Researcher: The starting design is a 69-residue minibinder: QRRRRYFRQQIQSAENQAQIFKEQLGRDQRRSFARELLEQFGGLPPSEFDAEDLAEARRVEPFLRRYIQ

Its target is 16 kDa phloem protein 1 from Petrosaviidae, possibly just one domain: MKYGVLEVLLVSGEGLKKTHLLGSSSQYVVMQCGTKTCTSKTSTGKNEKVWWNEKITFKLPSSQWKALTQLRITVMEKDKFTHDLPIGEAIVHLRAILREGEKKGHMELKPAPYNVVLKDGSYEGELKLGFKFISNVDAEFLDDEKNFRRG

A model of the two together, with the target as the first chain:
Amino acid sequence: MKYGVLEVLLVSGEGLKKTHLLGSSSQYVVMQCGTKTCTSKTSTGKNEKVWWNEKITFKLPSSQWKALTQLRITVMEKDKFTHDLPIGEAIVHLRAILREGEKKGHMELKPAPYNVVLKDGSYEGELKLGFKFISNVDAEFLDDEKNFRRG
Amino acid sequence: QRRRRYFRQQIQSAENQAQIFKEQLGRDQRRSFARELLEQFGGLPPSEFDAEDLAEARRVEPFLRRYIQ
Repeated sequence: MKYGVLEVLLVSGEGLKKTHLLGSSSQYVVMQCGTKTCTSKTSTGKNEKVWWNEKITFKLPSSQWKALTQLRITVMEKDKFTHDLPIGEAIVHLRAILREGEKKGHMELKPAPYNVVLKDGSYEGELKLGFKFISNVDAEFLDDEKNFRRG
Repeated sequence: QRRRRYFRQQIQSAENQAQIFKEQLGRDQRRSFARELLEQFGGLPPSEFDAEDLAEARRVEPFLRRYIQ
């Protein structure tokens, strides 16, 4: 069985909406890629810019990644006293990335700023995201758990 | 995950991504991206759009089309 491997580099967030006036808060993201969901670690830093520097990997069988159209990234603010709240979302259109990776065997986009959209449709903040896609990976080459070691 | 509430966000993200692609990718890759998105948006039934969705689509579509040419 053939697989595609989509790697998302979550570098940083800048200008993200803040709901706290006092104290520190941190952010994380929830990424939805088809039926798969991954949650990032919490960010470091304060003020205008926060950092993750985290690689998130989706292993997708060909039946799944050939049907993918978008990656949905929900930005969450962690709250010590109440529930974590969604700040906004970034949507990344995947078709061109995946089609080019299918043609060439691989595709890479260097980190760049993707807008965060709030519930009301306005923009506030951005996520710096990079992408790499590798197509036609045999299942026996994916059975290397060393590629997913915890950092 | 309703089709109507995603439409404006999808169009807005396509504009943002087109600018990123302009800086990193060649013309053929940018044209492929724009064609895929225009095909995707053209497949949605008109009855699922409200006036704000249609206005946003009309605002963004010309930016996508220039990458096809």

How does the binder sit?

Modeller: Its first helix lies across the target's strands, with binder Gln10 and Gln17 at target His93, and binder Ile20 against target Ala112 and Tyr114. Its second helix meets a target helix around Ala96 and Arg99. These structures are predicted, and every verdict on binding is computed from their interfaces rather than measured.

Researcher: With that design as the reference, what does the substitution Q29S do?

Modeller: It leaves the predicted chance of binding about the same. In helix 2, Gln29 only grazes target Glu100 and Met107. Serine adds a hydrogen bond to Glu100 without evident benefit, so the reference stays.

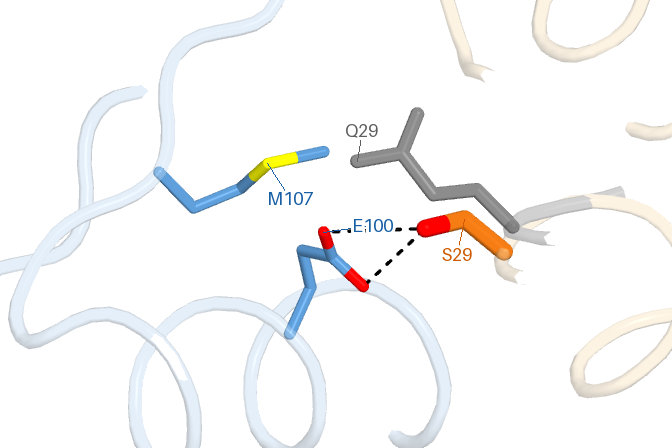
Q29S beside target Glu100 and Met107, with the old side chain gray, the new one orange and target residues blue. These views use one predicted model apiece and draw its polar contacts as dashes; the text counts only contacts that most of the models share.

Researcher: And Q40Y, further along that helix?

Modeller: By the model, this candidate is about as likely to bind. Gln40 brushes target His93, while tyrosine finds no lasting partner. Binder Ser13 gains a hydrogen bond to the backbone of target Ile91, but the substitution is not kept.

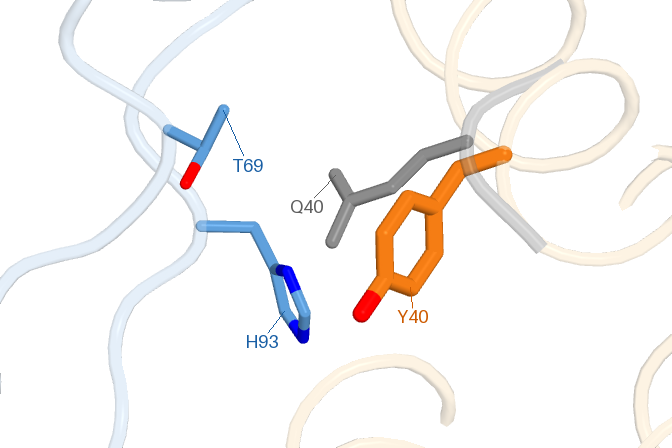
Q40Y with target Thr69 and His93.

Researcher: What about Y6F with S13Q, in helix 1?

Modeller: The model sees no real difference, and neither is retained. Phe6 largely gives up the tyrosine's contact with target Arg72. Ser13 rests on target Ile91, whereas the longer glutamine reaches Val117 and hydrogen-bonds to the Asn115 backbone. Gains and losses may cancel.

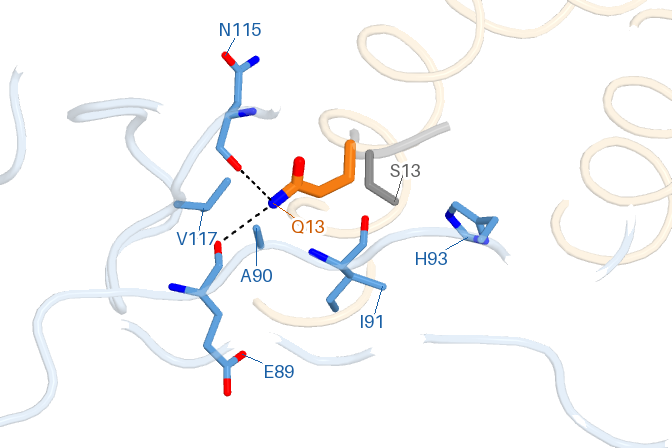
S13Q among target Ile91, Asn115 and Val117.

Researcher: How do A14D, L25F, Q29N and E36K fare together?

Modeller: That candidate is less likely to bind, by the model, and is dropped. It has no reliable placement, so its contacts are unknown. In the reference, loop residue Leu25 touches target Met107 and Leu109, and Glu36 forms a salt bridge with target Arg99. Lysine might repel that arginine, but no substitution can be singled out.

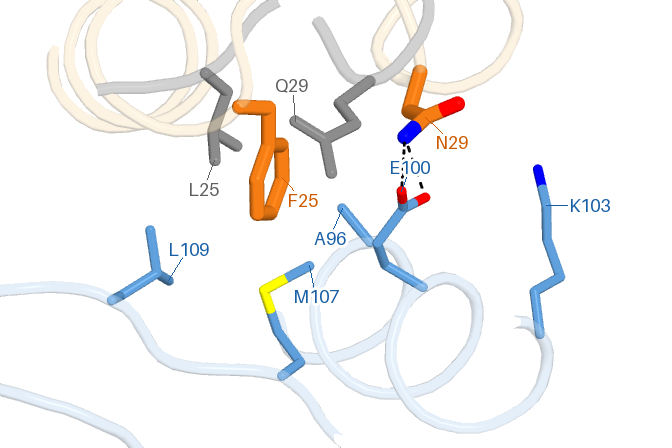
L25F and Q29N near target Glu100, Met107 and Leu109.

Researcher: What of Q9R, N16S, F21I and Q29S?

Modeller: Predicted binding is essentially unchanged, so the reference holds. Arg9 trades the glutamine's contact with target Ile91 for a salt bridge to Glu89, contact with Val117 and a hydrogen bond to the Leu118 backbone. Perhaps offsetting this, the smaller Ser16 loses the bond to target Asn115, and Ile21 scarcely reaches target Leu109, where Phe21 rests.

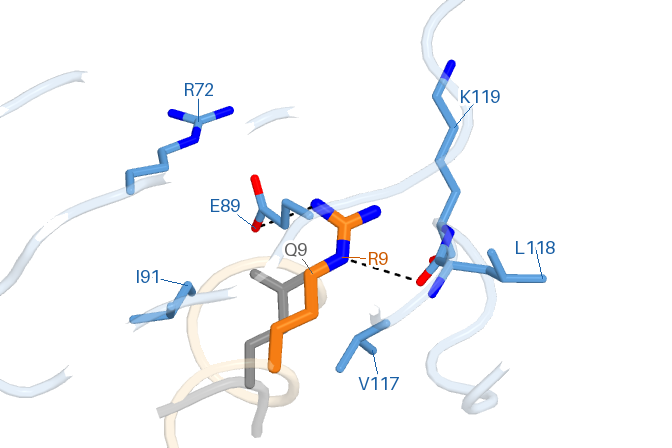
Q9R with target Glu89, Ile91, Val117 and Leu118.

Researcher: And Y6L with I20L?

Modeller: The model makes binding less likely, and the pair is discarded. Both alter helix 1 contacts, Tyr6 with target Arg72 and Ile20 with target Ala112 and Tyr114. The candidate's position is too uncertain to show what either leucine does.

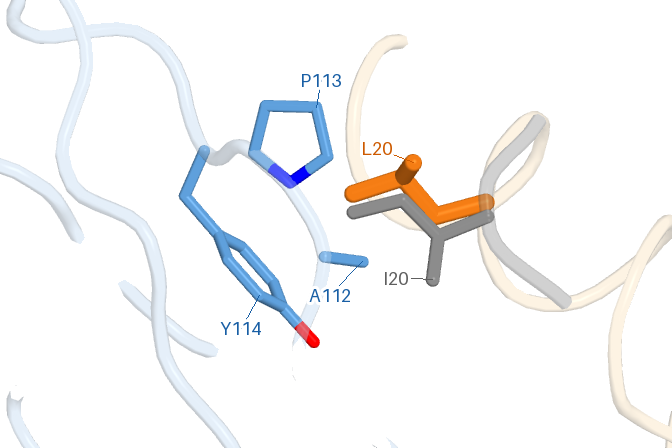
I20L beside target Ala112, Pro113 and Tyr114.

Researcher: What does I20F do alone?

Modeller: It too is less likely to bind, by the model, with no dependable docking, so Ile20 stays. The target patch at Ala112 and Tyr114 may prefer isoleucine's compact, beta-branched shape, an inference that also fits the leucine candidate.

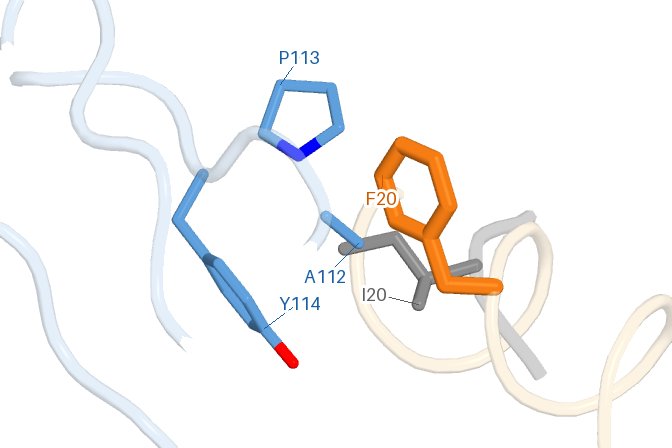
I20F beside target Ala112, Pro113 and Tyr114.

Researcher: How about A14F with S32R?

Modeller: This candidate is far more likely to bind, by the model, and becomes the reference. In helix 1, Ala14 hardly reaches target His93, whereas the phenylalanine ring lies against it. In helix 2, Ser32 has no steady partner, while arginine forms a salt bridge with target Glu100, though close to the positive Lys104. Binder Phe33 also gains target Ile97, Glu100 and Met107, as Leu25 loosens from Met107 and Leu109. Either substitution, or both, could explain the gain.

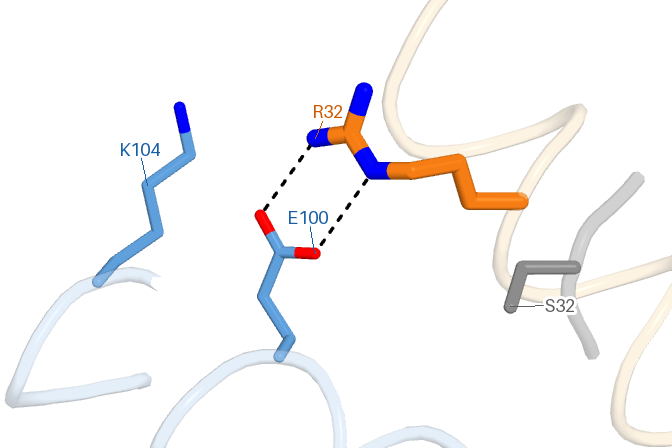
S32R with target Glu100 and Lys104.

Researcher: From there, what do Q17E, Q29N, R32A and E36M give?

Modeller: Binding becomes far less likely in the model, with no trustworthy placement, and none is kept. The substitutions remove the charges that pair with target Glu100 and Arg99. They also put a charge where Gln17 nestles against target Val92, His93 and Tyr114 and hydrogen-bonds to the backbone. Burying that charge could be costly, but it is not tested alone.

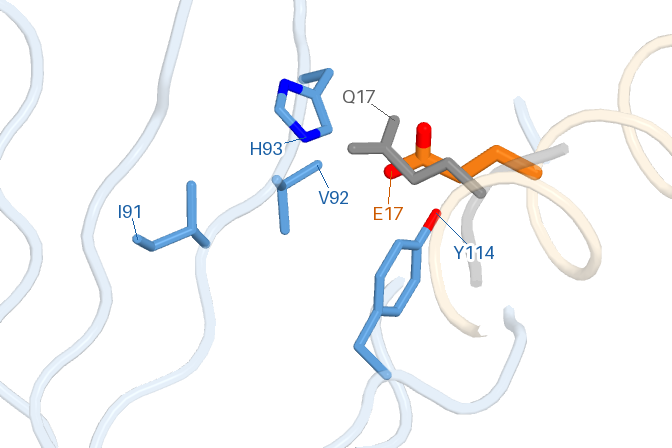
Q17E among target Val92, His93 and Tyr114.

Researcher: And N16Q?

Modeller: The modelled likelihood of binding hardly moves, and Asn16 stays. Both amides hydrogen-bond to the target backbone at Pro113 and Asn115. The longer glutamine also leans on Tyr114 and Asn115, apparently adding little.

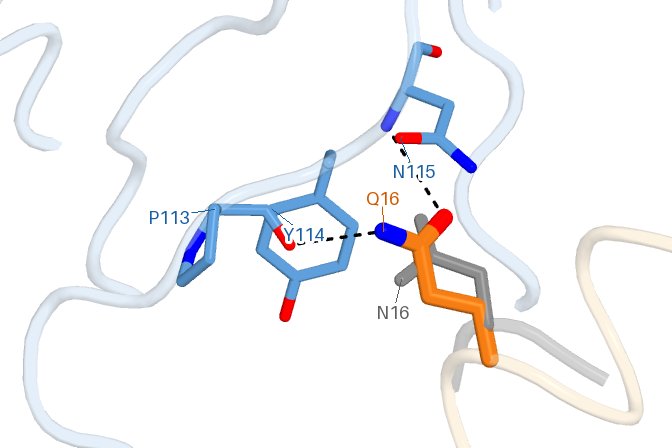
N16Q with target Pro113, Tyr114 and Asn115.

Researcher: What happens with E36I?

Modeller: By the model it is more likely to bind, and it becomes the reference. Like glutamate, isoleucine lies against target Arg95, Ala96 and Arg99, but it gives up the salt bridge to Arg99. Alanine and the arginines' hydrocarbon stems offer a nonpolar surface, which plausibly suits a branched hydrophobic side chain better than a charged one.

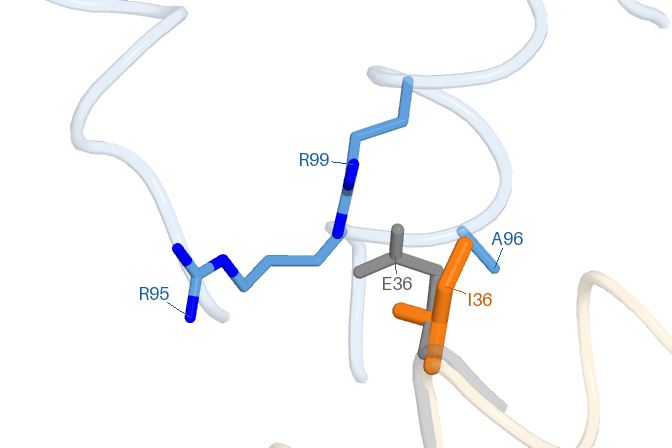
E36I against target Arg95, Ala96 and Arg99.

Researcher: What about R8M, L25W, Q29M and R59K?

Modeller: The model rates this candidate far less likely to bind, so it is set aside. Trp25 covers target Ile97, Met107 and Leu109, more than leucine does, but binder Phe33 loses Ile97 and Glu100, possibly through crowding. The methionines forfeit two hydrogen bonds, from Arg8 to the target Asp120 backbone and from Gln29 to target Glu100. Position 59, in helix 3, has little contact either way.

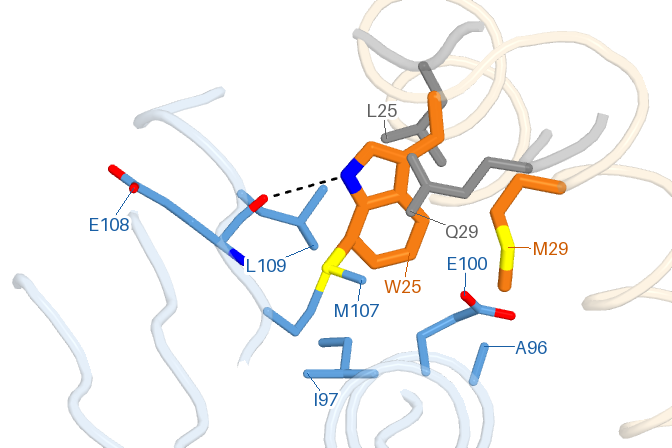
Q29M and L25W among target Ile97, Glu100, Met107 and Leu109.

Researcher: And N16L with E56W?

Modeller: The predicted chance of binding falls sharply, and the reference stands. Leu16 touches target Tyr114, but its side chain cannot make asparagine's hydrogen bonds to Pro113 and Asn115. Trp56, in helix 3, finds no stable contact, while binder Tyr6 and Arg8 lose theirs. The missing bonds may matter, although an earlier candidate tolerates serine at 16, so they are probably not the whole explanation.

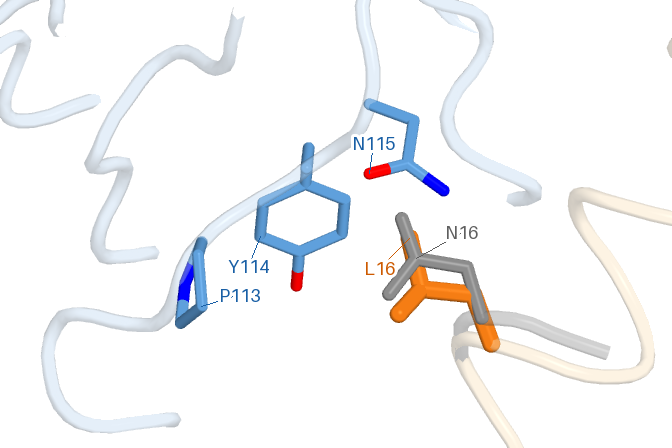
N16L with target Pro113, Tyr114 and Asn115.

Researcher: How do R5A, E15R, F33M and Q40E fare?

Modeller: Together they make binding more likely, by the model, and all four enter the reference. Glu40 exchanges glutamine's hydrogen bond to the target Thr69 backbone for a salt bridge with target Arg95. Flexible Met33 keeps the phenylalanine's target partners, Ala96, Ile97, Glu100 and Met107. Ala5 drops a contact with target Lys119, and Arg15 has no steady partner. The new charge pair is a plausible contributor, but its effect is not isolated.

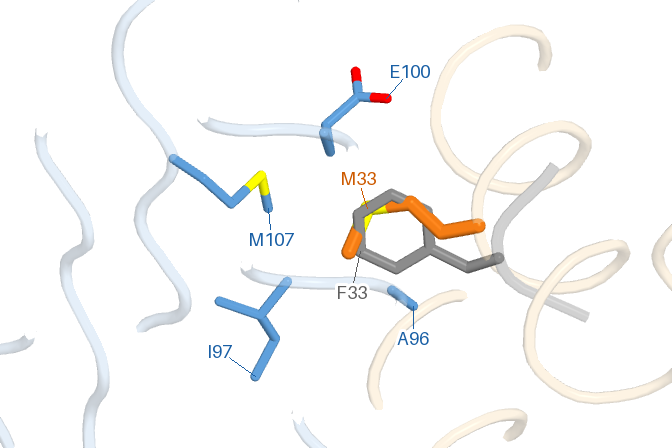
F33M among target Ala96, Ile97, Glu100 and Met107.

Researcher: What do Q10Y, I20S, R32Q and I36M do?

Modeller: This candidate is far less likely to bind, by the model, and is not adopted. It cannot be placed with confidence. It replaces Gln10, which hydrogen-bonds to target Gln70, removes the charge facing target Glu100, and changes both interface isoleucines. The result fits a preference for Ile20 without proving it.

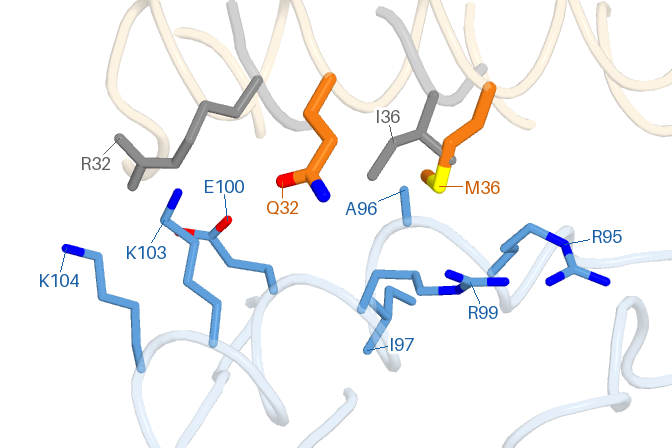
I36M and R32Q, laid onto the reference's pose, near target Arg95, Arg99, Glu100 and Lys103.

Researcher: And R2A, Q17N, A51P and E56S?

Modeller: Binding is much less likely in the model, so none carries forward. Ala2 loses the arginine's salt bridge to target Glu89. Asn17 keeps the hydrogen bond to the target His93 backbone but, one carbon shorter, no longer fits against Val92, His93 and Tyr114. Binder Gln10 also loses hold of His93. Positions 51 and 56 lie off the interface, though effects on helix 3 are possible.

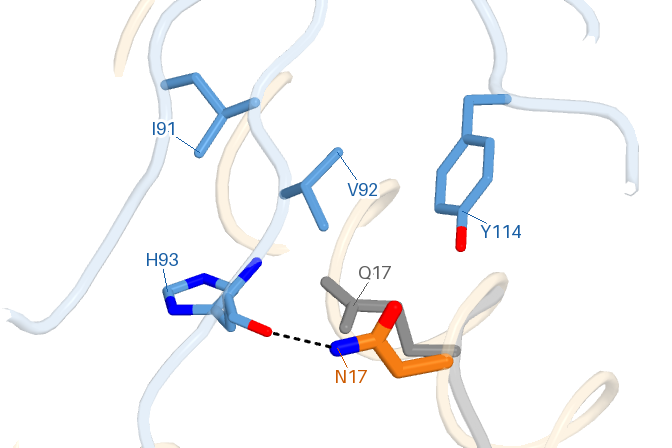
Q17N among target Val92, His93 and Tyr114.

Researcher: What about F14L, F21L, Q29L and E40W?

Modeller: The model finds this candidate far less likely to bind, leaving the reference in place. The leucines at 14 and 21 lose the rings' contacts with target His93, Ala96 and Leu109, and Leu29 cannot keep the hydrogen bond to target Glu100. Trp40 touches and hydrogen-bonds to target His93 but sacrifices the Arg95 salt bridge. Those losses together probably outweigh the gains.

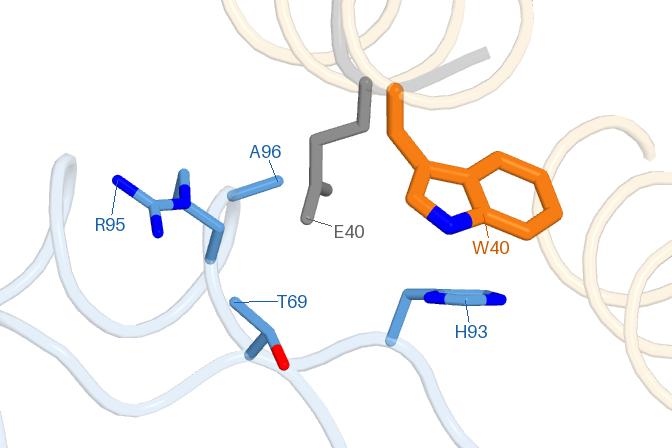
E40W with target Thr69, His93, Arg95 and Ala96.

Researcher: Which design is best overall?

Modeller: The one carrying R5A, A14F, E15R, S32R, F33M, E36I and Q40E. By the model it is far more likely to bind than the start, and its interface is confidently predicted. Its sequence is: QRRRAYFRQQIQSFRNQAQIFKEQLGRDQRRRMARILLEEFGGLPPSEFDAEDLAEARRVEPFLRRYIQ

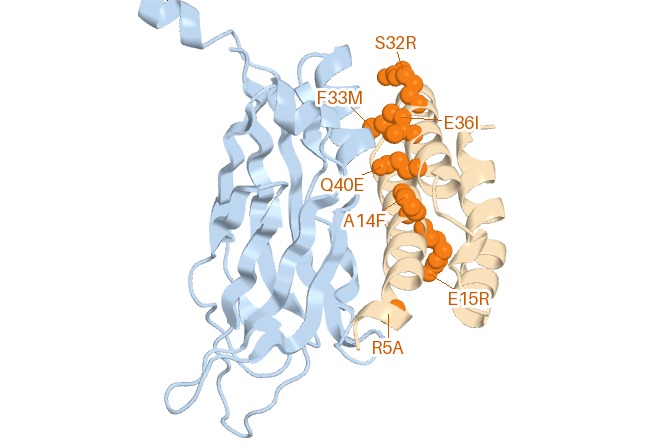
The final complex, with the target pale blue, the binder pale orange and side chains that differ from the start as orange spheres.

Researcher: What does this target want from a binder?

Modeller: On binder helix 1, the predictions favor glutamines at 10 and 17 and an aromatic ring at 14 around target His93. They also favor isoleucine at 20 against target Ala112 and Tyr114, while either amide serves at 16.

On helix 2, they favor hydrophobic residues flanked by charges. Met33 and Ile36 cover the target helix around Ala96, with Arg32 pairing with target Glu100 and Glu40 with target Arg95. Of these, only Ile36 shows its benefit alone.

The clearest thing to avoid is phenylalanine at 20. Less certainly, since the substitutions come in groups, the predictions disfavor shortening or charging Gln17, putting large rings at 25, and removing Phe14 or Arg32.